The binder covers the exposed β-sheet of the chaperone NapD from Ferrimonas, along with part of the loop that follows its last strand. This surface mixes aliphatic and aromatic side chains with polar and charged ones. The binder is a helical miniprotein of 68 residues that lays its first helix across the sheet and pairs a short stretch of backbone with one strand. All structures and binding outcomes described here come from computational prediction, and none has been measured.

Target sequence: MSNEYHIAALVVHCRAESRASVCEAITAMEGAEIHAATEEGKLVVTLERNNRVDLQTGMHALSALPGVLSASLTYHRVENLDELGENNG

Starting binder sequence: HNLSPAERVAEARYNARKAPKFTHLLLVNGGYKGMSEKDKAELEAFMREIADKPGAEEFYRFYKAVNQ

Predicted structure:
Amino acid sequence: MSNEYHIAALVVHCRAESRASVCEAITAMEGAEIHAATEEGKLVVTLERNNRVDLQTGMHALSALPGVLSASLTYHRVENLDELGENNG
Amino acid sequence: HNLSPAERVAEARYNARKAPKFTHLLLVNGGYKGMSEKDKAELEAFMREIADKPGAEEFYRFYKAVNQ
């Protein structure tokens, strides 16, 4: 459904020497925001998309970034934006 | 009269941002035991808030892992 709002929170674990380049790549990624980073190369990231498939694609892209060891979902929320049209008069 | 689509997105973003806050606090402090008493209380309130929502399982899995 194109009228959904998805937001996911993830921990992205990258090699410590790749942290700066991974941060740049995430910052350039549509709908992504870095909330925090640890010295061990763990990044707290949110990803916002309009449907489940695009969200999954974005999470996959995070996992595929050079220097990323893993991207693990910690929270996911969905809002269906079409409910305002249910009262057709 | 309920929230508009924009207001619902804003509420979802507000609520979803609690998850990255507590994810960060758990990571930095090495788990629940390392957190301040204030942050522990807030995390517990967040976990109660999400307990019956679809996203809770992922957060609880992370919570358990970081506390080992």

Each variant is made from, and compared with, the working design, meaning the best design so far. Replacements are always in the binder.

The first variant is A12→S + I50→V. In the starting design, A12 on the first helix rests against the target's Y5 and R77, and I50 on the second meets the target's Y75. The variant ranks lower. The serine hydrogen bonds to the target's E79 in place of alanine's contacts, while the shorter valine only grazes Y75. Lost nonpolar packing is a plausible cost, although it cannot be assigned to either replacement alone.

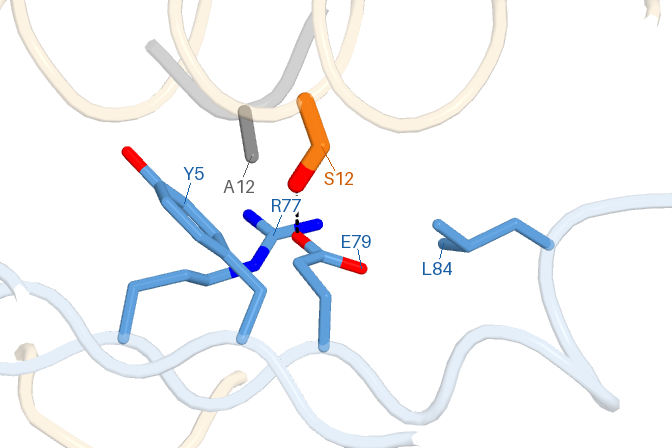
A12→S near the target's Y5, R77, E79 and L84, with the old side chain in gray, the new one in orange and target residues in blue. Here and below, any dashes link polar atoms that lie close in one sampled model; the text counts only contacts that most of the models share.

R8→K changes a first-helix arginine that hydrogen bonds to the target backbone at N80 and L81 and forms a salt bridge with the target's E83. The ranking is essentially unchanged, and arginine stays. Lysine keeps the bond to N80 and lies against L81 without the salt bridge, which suggests that this ion pair contributes little.

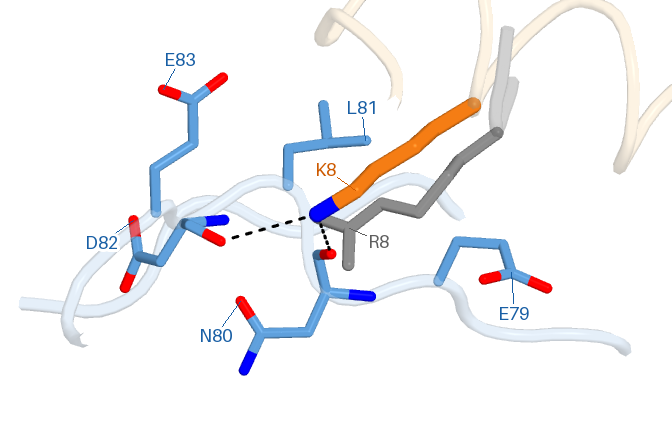
R8→K beside target residues E79 through E83.

On the third helix, E58→R reverses the charge of a residue touching the target's L73 and T74. It is predicted to weaken binding. Arginine retains only the L73 contact, and the binder's R13 leaves the target's Y5. These losses may matter as much as the charge.

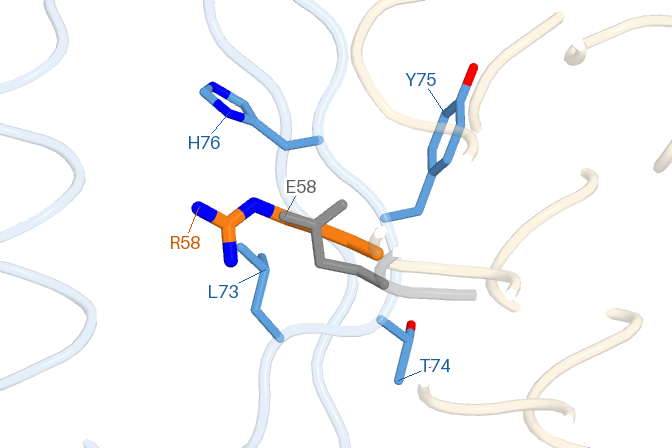
E58→R with the target's L73, T74, Y75 and H76.

N15→D puts a negative charge on the first helix, where asparagine just brushes the target's R77. This variant ranks higher and becomes the working design. Aspartate forms a salt bridge with R77. Because the two side chains are almost the same size, the gain probably comes from charge pairing.

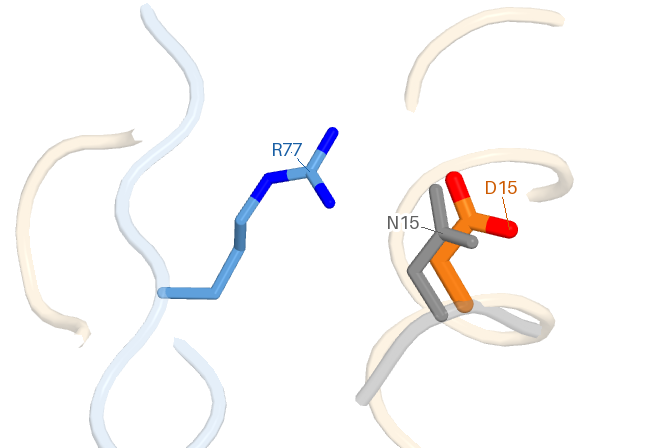
N15→D next to the target's R77.

R8→Y + A19→V alters two first-helix residues. R8 now bonds to the target backbone at N80 and touches L81, while A19 sits against the target's Y75. The pair ranks lower. Tyrosine trades arginine's contacts for the target's L84, and valine reaches the target's A9 as well as Y75. Among other shifts, the binder's T23 loses a hydrogen bond to the target's T74. The lost hydrogen bonds may outweigh the added packing, but neither replacement is tested separately.

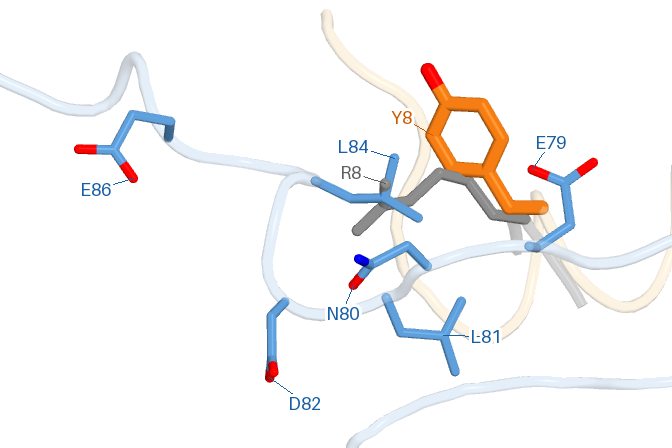
R8→Y among target residues including N80, L81 and L84.

E58→M substitutes a flexible, nonpolar side chain for the glutamate beside the target's L73 and T74. Predicted binding weakens sharply. Methionine touches the target's L73, Y75 and H76, and the binder's R17 gains a salt bridge to the target's E48. However, the binder's P20 loses the target's T46, and the bond from T23 to the target's T74 disappears again. The penalty may therefore reflect how the first helix is seated more than the fit of methionine itself.

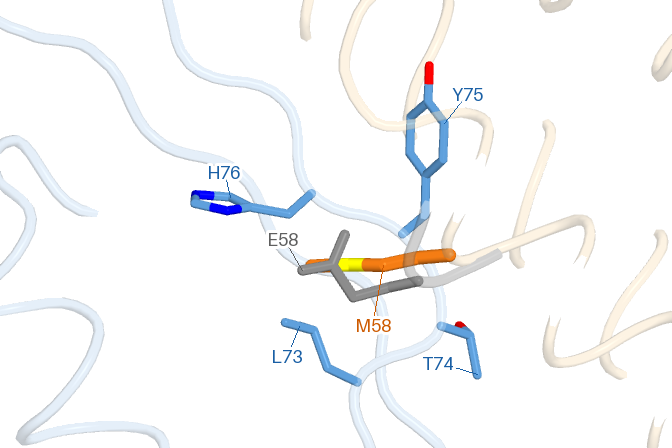
E58→M alongside target residues L73 through H76.

In P20→M + V28→H, both on the first helix, the proline being replaced contacts the target's H35 and T46, and the valine scarcely reaches the target's T38. The variant ranks about level with the working design and is not kept. Methionine preserves proline's contacts and adds the target's V44, while histidine finds no stable partner. The extra contact brings no evident benefit, although opposing effects could cancel.

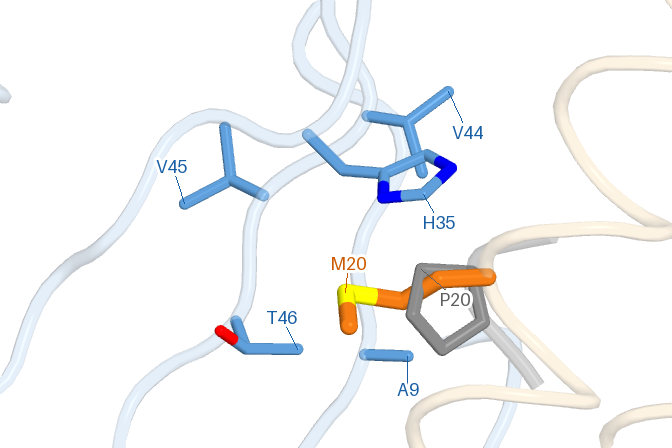
P20→M with the target's A9, H35, V44, V45 and T46.

A16→W greatly enlarges a first-helix residue that lies against the target's I7 and Y75. It ranks far lower. The binder can no longer be placed reliably on the target, most likely because an indole ring cannot fit where the helix runs so close to the sheet.

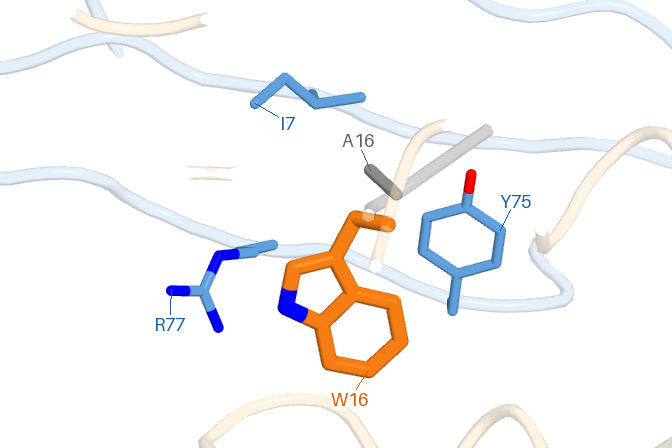
A16→W with the target's I7, Y75 and R77.

E58→Q removes the charge but preserves the shape of the residue touching the target's L73 and T74. The result is a lower ranking. Glutamine keeps both contacts, and the binder's R17 picks up the target's H35, so the contacts do not explain the decline.

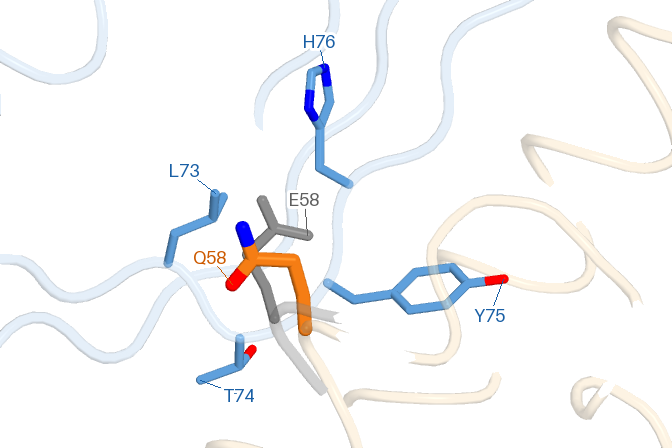
E58→Q beside the target's L73, T74, Y75 and H76.

L3→N makes a loop residue near the binder's N terminus polar, at a site with no lasting target contact. Predicted binding holds steady, and leucine is retained. Asparagine does not engage the target either, as expected for a position outside the interface.

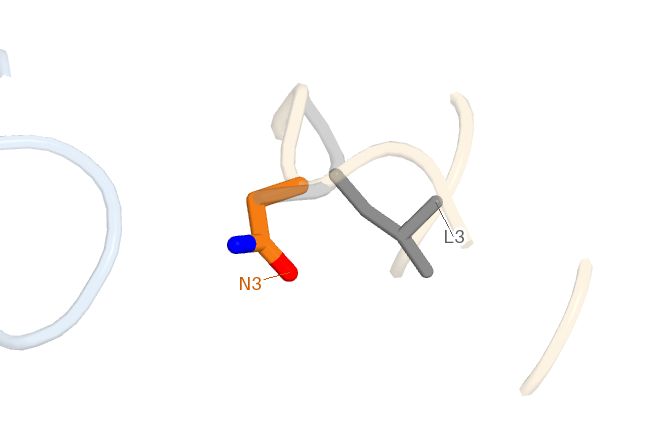
L3→N, with no target residue near enough to be drawn.

A12→D introduces a carboxylate where alanine meets the target's Y5 and R77. This is predicted to weaken binding greatly. Aspartate makes no stable contact, and the binder's R13 and A16 lose their packing against the target's E48 and Y75, respectively. Repulsion from the target's nearby E79, or the cost of stripping water from a charge, may be responsible. Together with the serine variant, this suggests a preference for a small nonpolar residue.

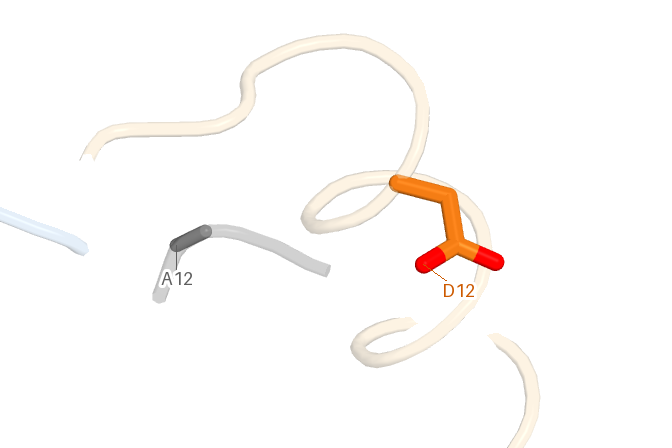
A12→D, with the old binder laid onto the new pose and no target residue close enough to be drawn.

T23→S removes a methyl group from a first-helix threonine that touches the target's V44 and hydrogen bonds to its T74. The variant ranks lower. Serine makes only marginal contact with the target's V11, V44 and T74. The methyl group probably both fills space and holds the hydroxyl in position for bonding.

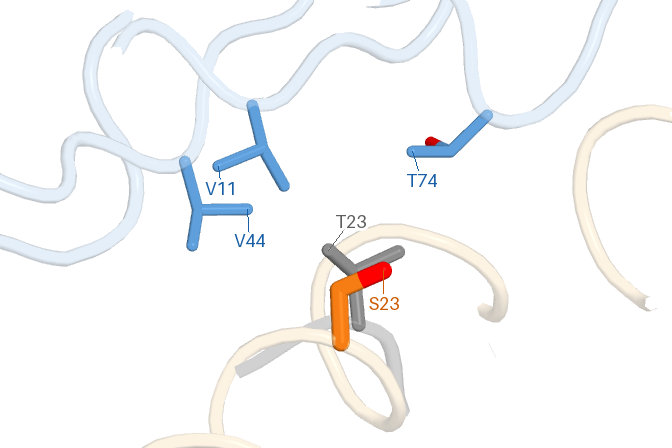
T23→S near the target's V11, V44 and T74.

D15→I exchanges the aspartate paired with the target's R77 for a branched hydrocarbon. Predicted binding weakens. Isoleucine settles against the target's Y75 and the binder shifts, so that its V9, A12 and A16 lose the target's L81, Y5 and I7, respectively, while other contacts form. This supports the inference that the salt bridge helps position the helix.

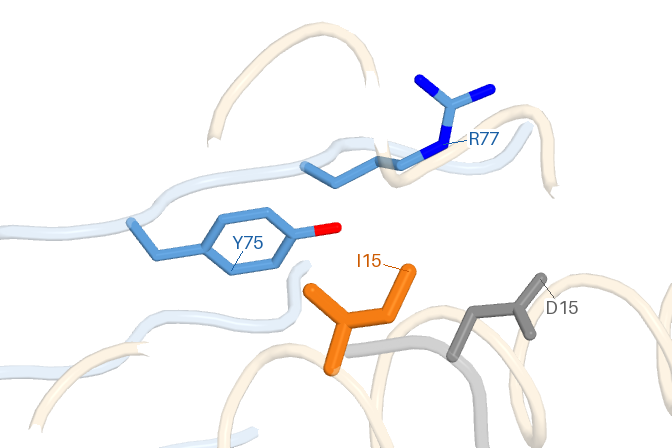
D15→I with the target's Y75 and R77.

P20→A + H24→Y changes neighboring turns of the first helix, where proline touches the target's H35 and T46 and histidine touches its A36. The combination ranks higher, and both replacements enter the working design. Alanine keeps only H35, whereas tyrosine extends across the target's A36, T38 and V44. The binder's E11 also gains a salt bridge to the target's R77. The larger ring may cover the sheet better, and alanine generally suits a helix better than proline, but their contributions are not separated.

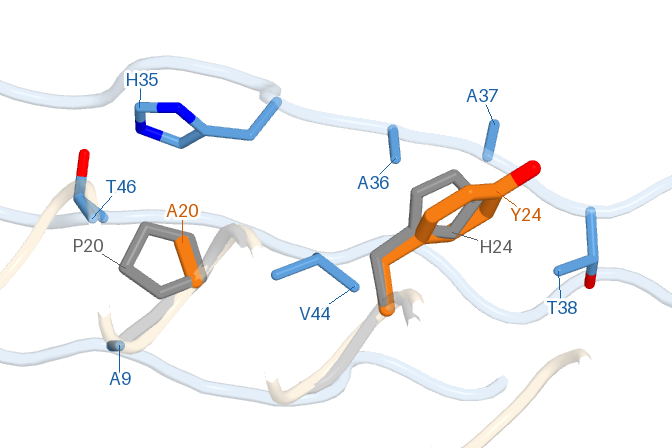
P20→A + H24→Y with target residues including H35, A36, T38, V44 and T46.

R17→K + E58→P replaces a first-helix arginine that pairs with the target's E33 and touches its H35, along with the glutamate now lying against the target's L73 and Y75. The ranking hardly moves, and neither replacement is adopted. Lysine keeps H35 but loses the salt bridge, and proline contacts the target's L73 and T74. Unless the effects offset each other, neither that salt bridge nor the charge at position 58 appears essential here.

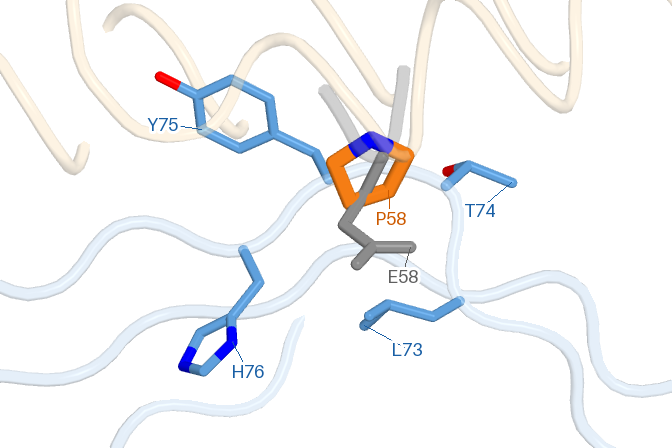
E58→P beside target residues L73 through H76.

A20→I adds bulk where alanine touches only the target's H35. It ranks below the working design. Isoleucine also reaches the target's A9, V44 and T46, but the binder loses interactions further along the helix, including R17's salt bridge to the target's E33 and a hydrogen bond from R8 to the target backbone at E83. Since flexible methionine is tolerated in an earlier pair, the difficulty may be branching close to the backbone more than size.

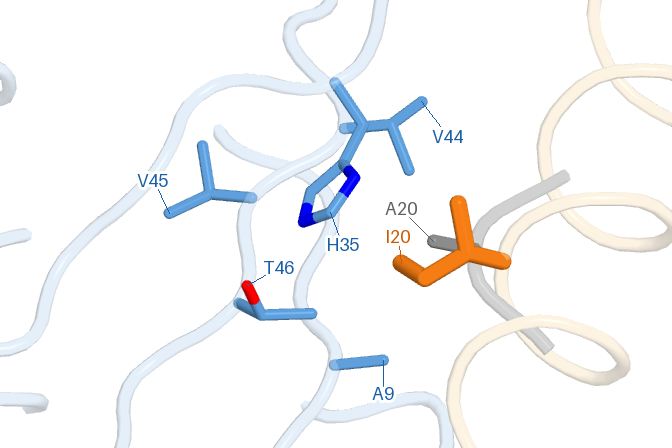
A20→I among the target's A9, H35, V44, V45 and T46.

E58→M is applied to the current working design, in which glutamate contacts the target's L73 and Y75. It is predicted to strengthen binding and is carried forward. Methionine lies along the target's L73, T74, Y75 and H76. The binder's R8 loses its bond to the target backbone at E83, but the earlier disruption at T23 does not recur. The two methionine variants differ only by P20→A + H24→Y, so that pair may seat the binder in a way that accommodates methionine.

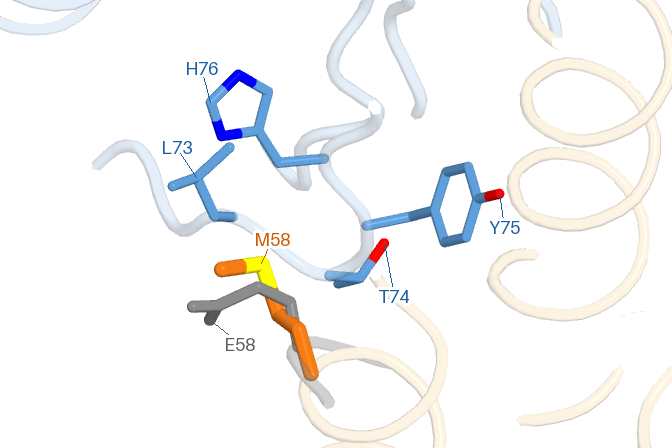
E58→M with the target's L73, T74, Y75 and H76.

A16→V + A41→K changes the alanine against the target's I7 and Y75, and a second-helix alanine with no stable target contact. The variant ranks higher, and both replacements are kept. Valine retains I7 and Y75 and adds the target's A8, A9 and R77, while lysine remains unengaged. Other contacts rearrange, and the binder's E11 loses its salt bridge to R77. Valine filling a space too small for tryptophan is the likeliest explanation, although no variant isolates it from A41→K.

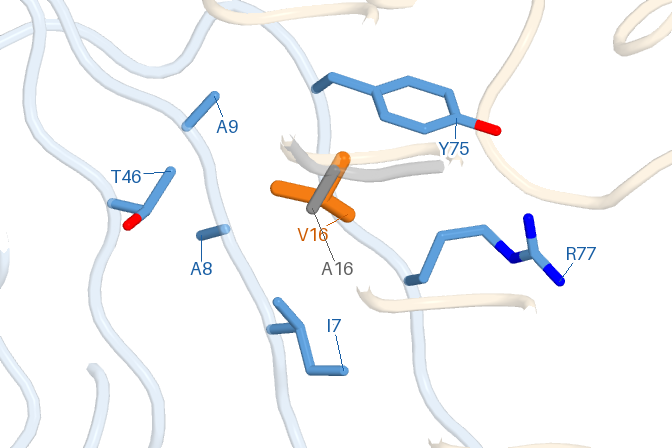
A16→V with the target's I7, A8, A9, T46, Y75 and R77.

The best design overall carries N15→D + A16→V + P20→A + H24→Y + A41→K + E58→M. It ranks far higher than the starting design, and its interface is predicted with confidence.

Final binder sequence: HNLSPAERVAEARYDVRKAAKFTYLLLVNGGYKGMSEKDKKELEAFMREIADKPGAEMFYRFYKAVNQ

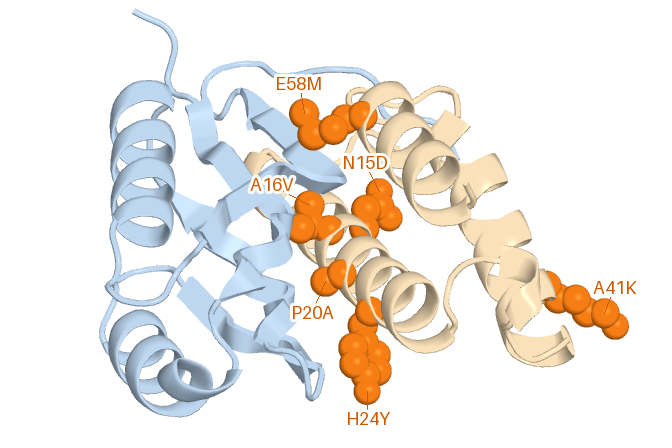
The whole final complex, with the target in pale blue, the binder in pale orange and side chains that differ from the start shown as orange spheres.

Against this target, the predictions favor a helix that presents compact side chains to the sheet: alanine at binder positions 12 and 20, and valine at 16 among the target's I7, A9 and Y75. Tyrosine at 24 covers the target's A36 and T38, although the gains at 16, 20 and 24 all come from paired replacements. The best-supported polar contacts are aspartate at 15 with the target's R77 and threonine at 23 with its T74, while position 8 accepts arginine or lysine as a donor to the target backbone. Along the target strand from L73 to H76, the binder's I50 and F62 supply packing and F59 supplies a backbone hydrogen bond. Methionine at 58 is favored there only in the design that already has A20 and Y24.

The predictions disfavor a negative charge at binder position 12, a very large ring at 16, isoleucine at 15 or 20, and serine at 23. They also caution against judging a side chain by its own contacts, since added packing can accompany a lower ranking when interactions are lost elsewhere.